The surface this binder covers on LptC, the periplasmic protein of the LPS export ABC transporter, is an exposed β-strand together with neighboring strands and a short loop. It mixes charged side chains with a few hydrophobic ones. The 92-residue minibinder lays a strand alongside the target's strand and rests a helix beside it.

Target sequence: MRYLLLASILLFLACSKRGEKKETESQEVLRGVRITETRLGKKSWELFARRVEEFRDTTRVYDFVLYFYDEKGSKTSELWADSGVVFQDKGDMKALGKVRVYTQEGDTLYTTSLRWMEREKKIISESPVEIHSRGRVLYGKGLISDARLSNVEILGKIRGKSE

Starting binder: MSEMEKKIIKVIAAAIVILIRRLALSIDDDEDDERTITAEHEVPVDESDFEPPVPPGDYVFEITVTVTFRKTGGTVYITVKVEVTFRKKKKQ

Every effect described here rests on a model's rating of a predicted interface, so structures and outcomes alike are computed, not measured. All mutations are in the binder, and each variant is compared with the baseline, the best design up to that point.

R21Y+D28W+D33Q replaces helix residue Arg21, which hydrogen-bonds to the backbone of target Gln88, loop residue Asp28, which has no steady contact, and strand residue Asp33, which forms a salt bridge with target Arg39. The variant ranks worse. The model cannot place it reliably, so lost polar contacts are only a possible explanation.

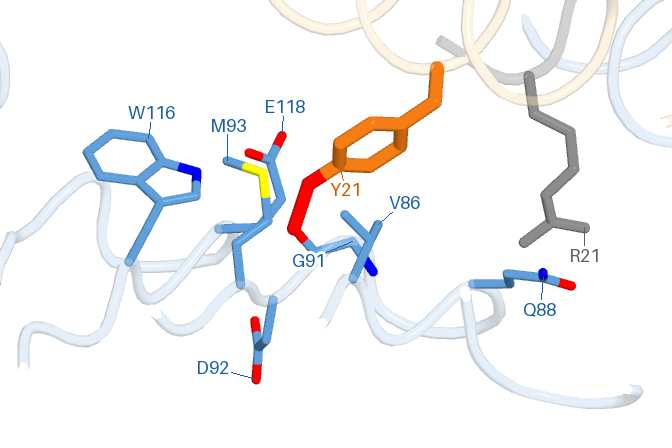
R21Y near target Gln88, Gly91 and Glu118, with the old side chain gray, the new one orange and target residues blue. Throughout, dashed lines are the polar contacts of just the one model drawn; only those that persist from model to model count as bonds in the text.

T38V+H41F changes two strand positions: Thr38 pairs through its backbone with target Thr36, and His41 lies against target Leu30 and Val33. It scores far above the starting design and becomes the baseline. Both contacts persist, and binder Ile18 now rests on target Gln88. Phenylalanine plausibly suits the hydrophobic patch better than histidine, and valine is a good strand former, but their contributions cannot be separated.

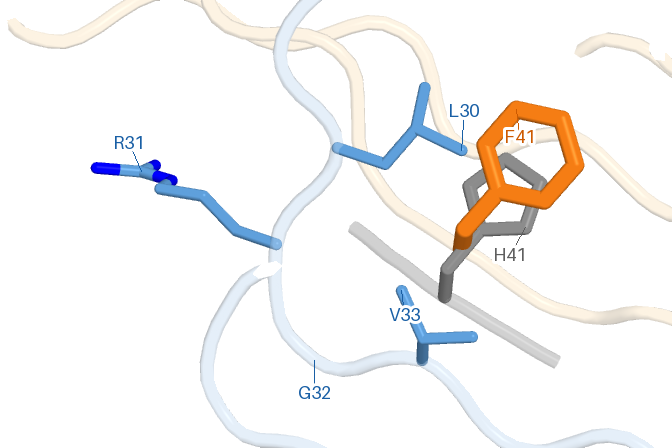
H41F beside target Leu30 and Val33.

I18H+S26K+P44E alters Ile18, which leans on target Gln88, Ser26, which grazes target Glu37, and Pro44, which sits against target Arg31. The ranking is about the same. The binder shifts, His18 keeps its contact, Lys26 bridges to target Glu37 and Glu118, and Glu44 bridges to target Arg31. Exposed charge pairs may gain little over contact with water.

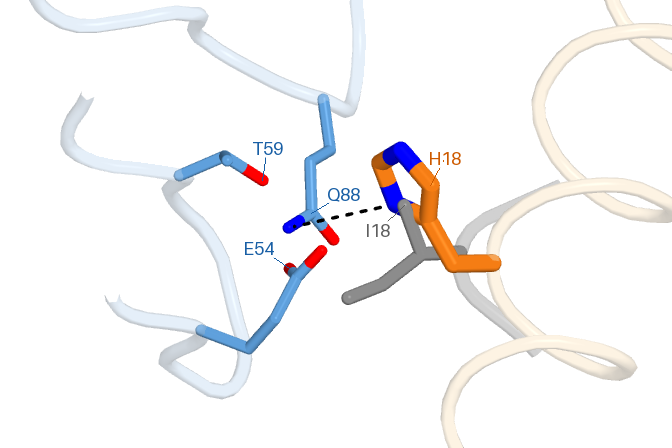
I18H near target Glu54, Thr59 and Gln88.

I18V+E31D shortens Ile18, again at target Gln88, and loop residue Glu31, which brushes target Arg39. Predicted affinity holds level. Val18 only skims target Glu54, Thr59 and Gln88, and Asp31 has no steady partner, suggesting that neither original contact carries much weight.

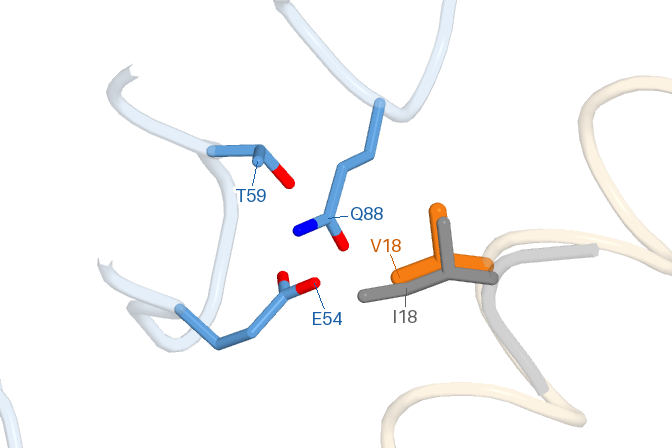
I18V with target Glu54, Thr59 and Gln88.

In L25M+E83A, the helix gives up Leu25, in light contact with target Lys90, Gly91 and Glu118, and the third strand gives up Glu83, which has no lasting target contact. The calculation shows no clear preference. Met25 settles against target Asp89 and Lys90 as the binder moves, but this extra packing apparently adds little. Ala83 stays out of the interface.

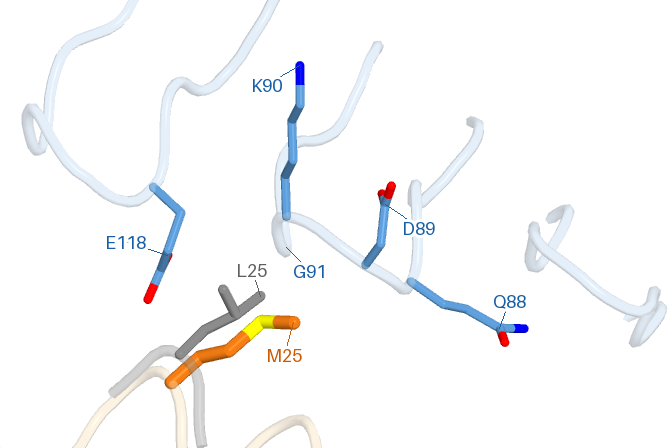
L25M beside target Asp89, Lys90 and Gly91.

R21Y+D33Q revisits Arg21, now only just reaching target Gln88 and Asp89, and Asp33, still paired with target Arg39. It comes out behind in the prediction. Tyr21 lies against both loop residues and hydrogen-bonds to their backbone, but Gln33 has no steady partner, and the shifted binder loses the bridge from its Arg22 to target Glu118. The lost salt bridges may outweigh the tyrosine's contacts.

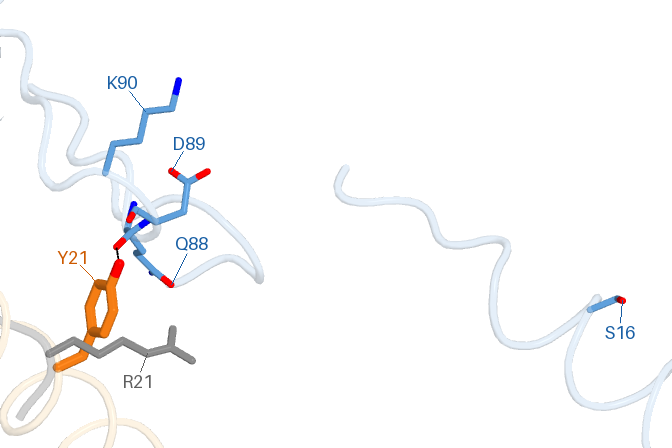
R21Y beside target Gln88, Asp89 and Lys90.

V11L+D33N enlarges helix residue Val11, which rests on target Glu28, and removes the charge that Asp33 offers target Arg39. Predicted affinity falls sharply. Leu11 reaches target Glu28, Val29 and Leu30, while Asn33 finds no partner. The binder moves, gaining contacts with target Glu28 and Glu54 but losing those of its Ile18 with target Gln88 and its Pro44 with target Arg31. Asparagine is nearly aspartate's shape, so the missing charge is a suspect, though leucine may contribute.

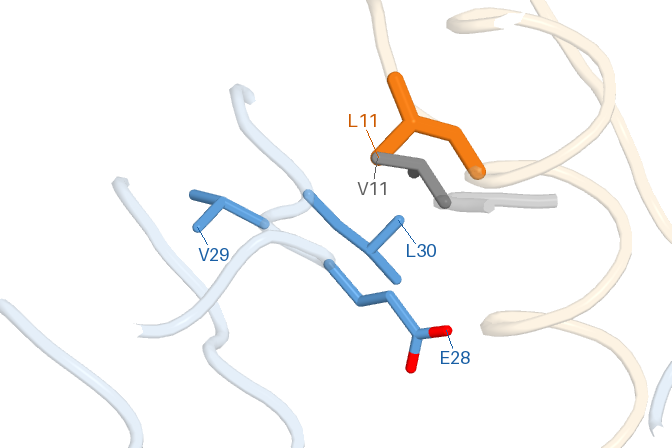
V11L against target Glu28, Val29 and Leu30.

V11T+V38L+E40D changes Val11, on target Glu28, and two residues whose backbones pair with the target: Val38 with target Thr36, and Glu40 with target Arg34, whose side chain it also touches. The variant scores level with the baseline. Thr11 makes only glancing contact, Asp40 adds a salt bridge to target Arg34, and binder Ile18 turns from target Gln88 to Glu54. Both backbone pairings survive, which probably explains the tolerance.

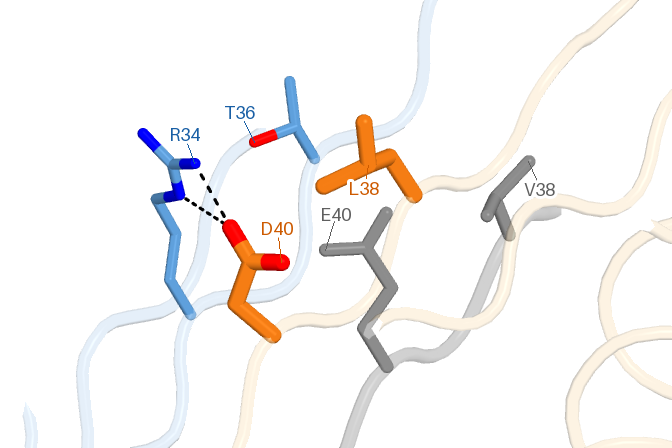
E40D and V38L opposite target Arg34 and Thr36.

K7Q+I18V+E42A replaces Lys7, which has no steady contact, Ile18, on target Gln88, and Glu42, backbone-paired with target Arg31. It is disfavored by the calculation. Gln7 brushes target Glu28, Val18 loosens its contact, and Ala42 keeps the pairing. Since I18V was tolerated earlier, the other two mutations are likelier causes, perhaps through lost long-range attraction or alanine's weaker preference for strands. The contacts do not settle it.

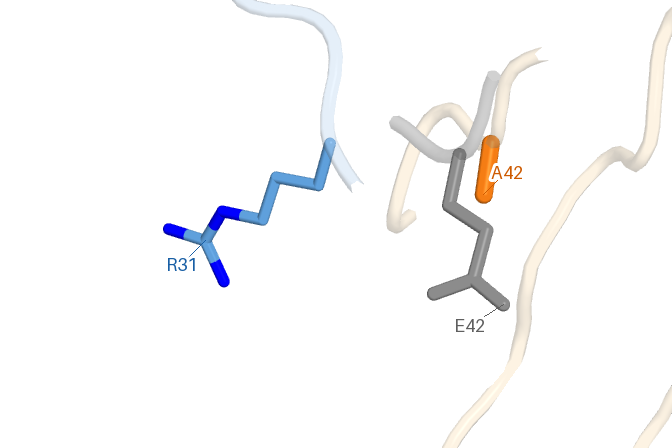
E42A opposite target Arg31.

K10E+K81Q reverses the charge of helix residue Lys10, salt-bridged to target Glu28, and neutralizes Lys81, which lies outside the interface. The ranking hardly moves. Glu10 sits near a like charge, but the binder shifts so that its Arg22 bridges to target Glu37 and its Ile18 meets target Glu54. These gains may compensate, or the original bridge may matter little.

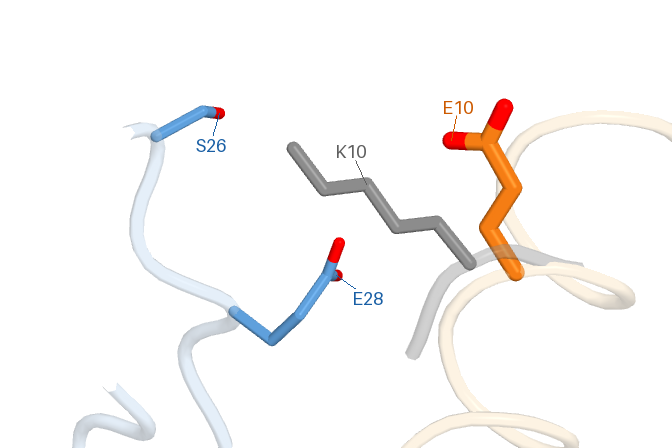
K10E near target Ser26 and Glu28.

V11R+A39N puts polar side chains in place of Val11, on target Glu28, and strand residue Ala39, on target Ile35. It scores below the baseline. Arg11 bridges to target Glu28, hydrogen-bonds to the backbone of target Val29 and lies on target Leu30, while the binder shifts and its Ile18 leaves target Gln88. Asn39 still touches target Ile35, and an amide against that hydrocarbon side chain could be the cost.

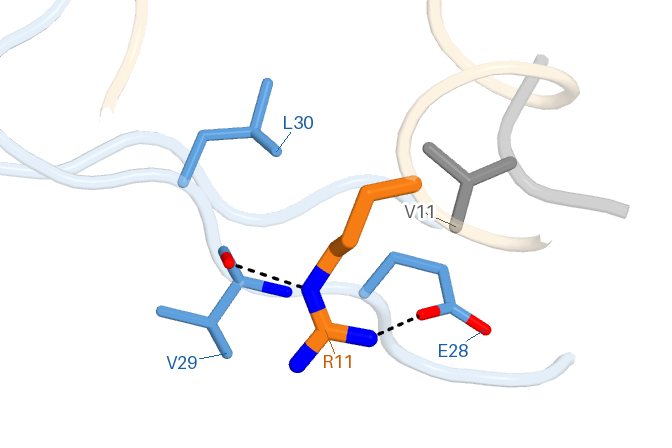
V11R with target Glu28, Val29 and Leu30.

L23V+D33S trims helix residue Leu23, at the fringe of target Glu37, and Asp33, the partner of target Arg39. Predicted affinity falls. Neither new residue holds a contact, binder Arg35 loses its bridge to target Glu37, and binder Ile18 leaves target Gln88. The result again suggests that this end of the strand depends on its charge pairs.

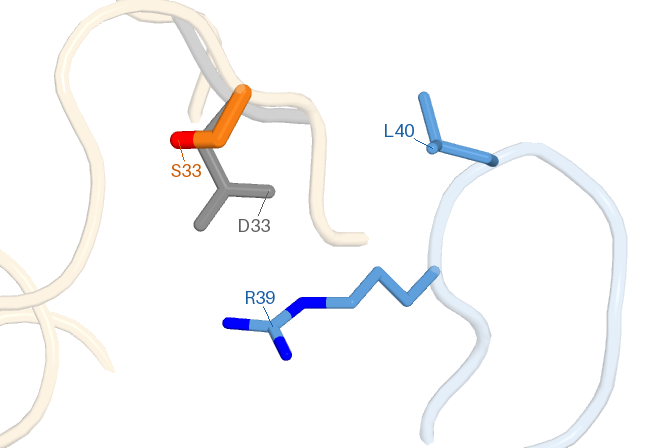
D33S near target Arg39 and Leu40.

E34L+E42Q neutralizes Glu34 and Glu42, whose backbones pair with target Leu40 and Arg31, respectively. The prediction is essentially unchanged. Both pairings survive a shift of the binder, so neither charge seems necessary. That makes lost charge at position 42 a less likely explanation for the earlier result with alanine.

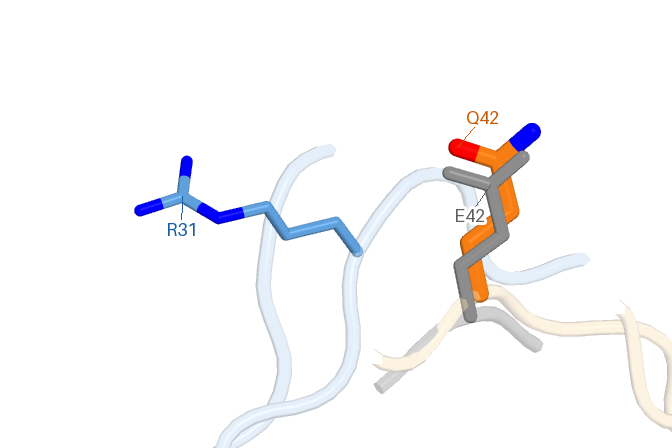
E42Q opposite target Arg31.

L25Q+V38A+F41R replaces Leu25, lightly touching target Lys90, Gly91 and Glu118, Val38, paired with target Thr36, and Phe41, on target Leu30 and Val33. It ranks far worse, and no trustworthy binding arrangement emerges. A charge on the hydrophobic patch and a weaker strand former at position 38 are plausible causes, though neither is tested alone.

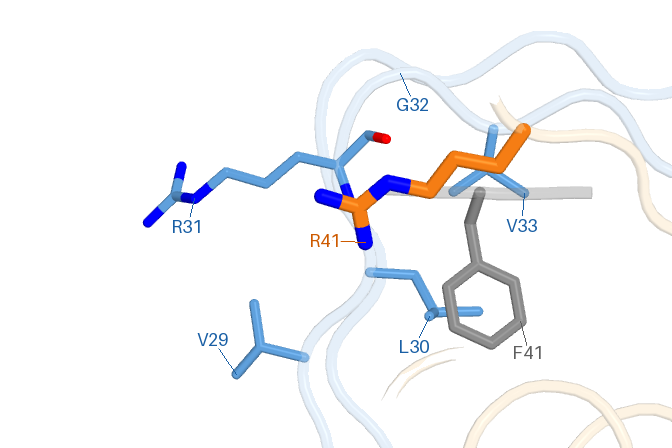
F41R near target Leu30, Arg31 and Val33.

D33P+I37D changes Asp33, bridged to target Arg39, and Ile37, which lies against target Glu37. The calculation strongly disfavors it, and the binder's placement becomes uncertain. Proline cannot keep the salt bridge and may distort the strand, while Asp37 would probably face a like charge.

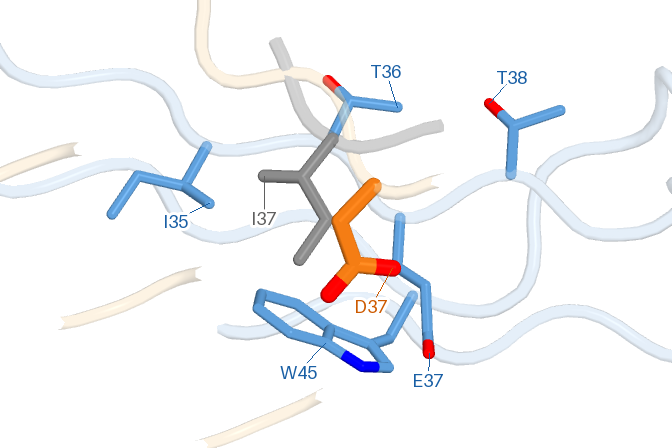
I37D near target Ile35, Glu37 and Trp45.

V11Q+L25R lengthens two helix residues: Val11, on target Glu28, and Leu25, at the edge of target Lys90, Gly91 and Glu118. It comes out ahead in the prediction and becomes the baseline. Gln11 hydrogen-bonds to the backbone of target Val29 and lies on target Leu30. Arg25 hydrogen-bonds to the backbone of target Gln88 and rests on target Lys90 and Gly91.

As the binder shifts, its Ala14 meets target Glu28, its Ile18 moves from target Gln88 to Glu54, its Arg21 bridges to target Glu54, and its Ala39 leaves target Ile35. Two backbone hydrogen bonds may anchor the helix. Arg11 made a similar bond in a variant that ranked worse, however, so that bond alone is no guarantee.

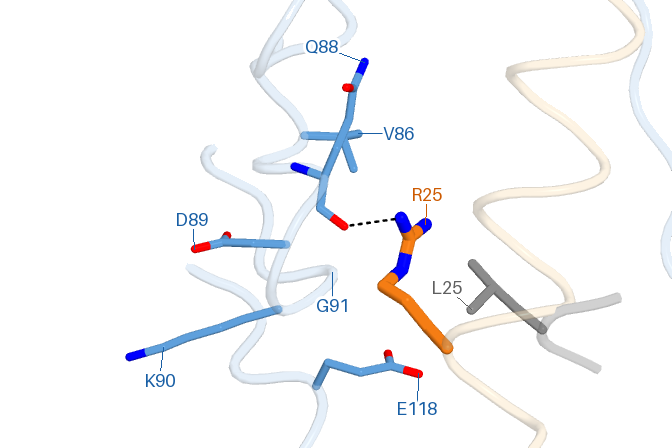
L25R beside target Gln88, Lys90 and Gly91.

I9L+F86L changes Ile9 in the helix and Phe86 in the third strand, neither in steady contact with the target. Predicted affinity stays about where it was. Neither leucine gains a contact, as might be expected for conservative changes outside the interface.

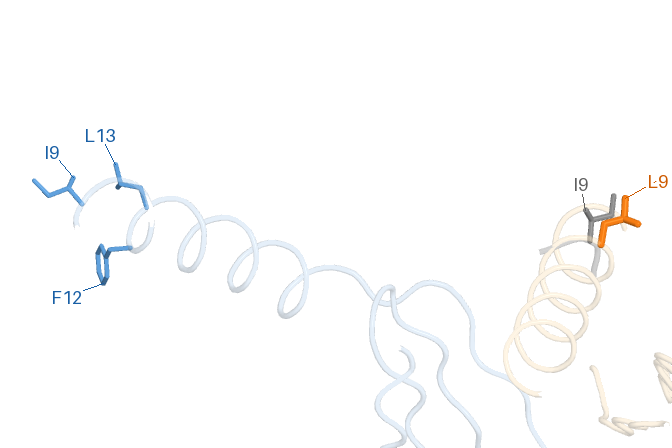
I9L with target Ile9, Phe12 and Leu13.

K10R+A14V+I20T alters three helix residues: Lys10 and Ala14, both against target Glu28, and Ile20, which has no steady contact. Predicted affinity rises, and the variant becomes the baseline. Arg10 forms a salt bridge with target Glu28, Val14 spans target Glu28 and Glu54, and Thr20 stays clear. Binder Leu19 gains contact with target Ile35, while binder Arg21 loses a hydrogen bond to target Gln88. Fuller packing under the helix is a likely reason, though no single mutation can take the credit.

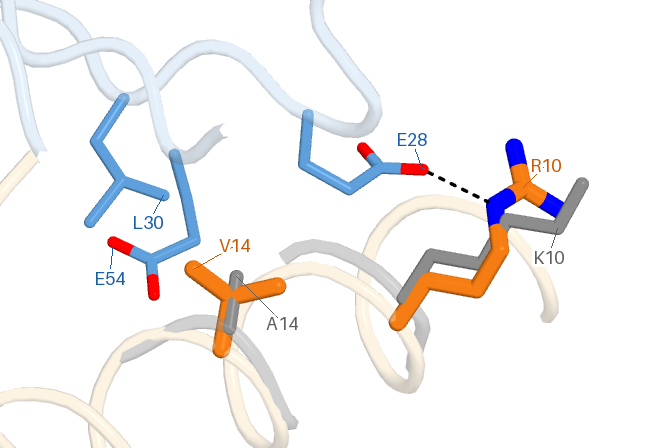
A14V and K10R near target Glu28, Leu30 and Glu54.

This last baseline is the best design overall. It carries T38V+H41F, V11Q+L25R and K10R+A14V+I20T, ranks far better than the start, and has a confidently predicted interface.

Final binder: MSEMEKKIIRQIAVAIVILTRRLARSIDDDEDDERTIVAEFEVPVDESDFEPPVPPGDYVFEITVTVTFRKTGGTVYITVKVEVTFRKKKKQ

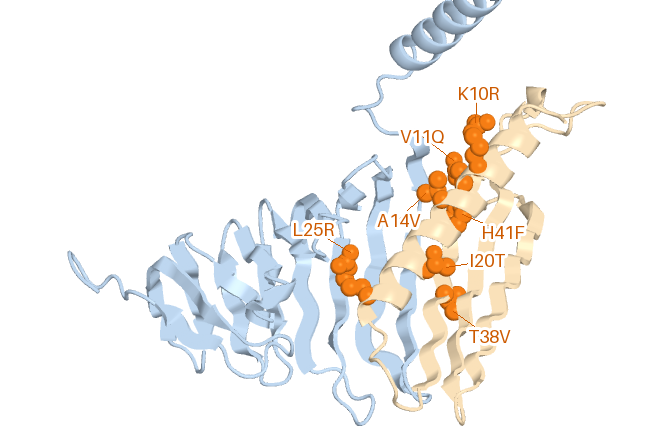
The final complex, with the target pale blue, the binder pale orange and side chains that differ from the start as orange spheres.

The predictions favor a binder strand whose backbone at positions 34, 36, 38, 40 and 42 pairs with target Leu40, Thr38, Thr36, Arg34 and Arg31. Several of these positions tolerate new side chains, with valine or leucine both suitable at 38. The preferred designs place phenylalanine at 41, over target Leu30 and Val33, and aspartate at 33, facing target Arg39. Every variant that replaces Asp33 ranks worse, although each carries other mutations too.

On the helix, the calculation favors long polar side chains that reach the target's backbone: Gln11 to target Val29 and Arg25 to target Gln88. Between them, binder Val14, Ile18 and Leu19 provide packing, while binder Arg10, Arg21 and Arg22 meet target Glu28, Glu54 and Glu37. Added salt bridges do not reliably improve the ranking. With the caveat that mutations are tested in groups, the predictions argue against losing the acid at 33, placing a charge at 41, an acid at 37 or asparagine at 39, and putting alanine at the paired positions 38 and 42.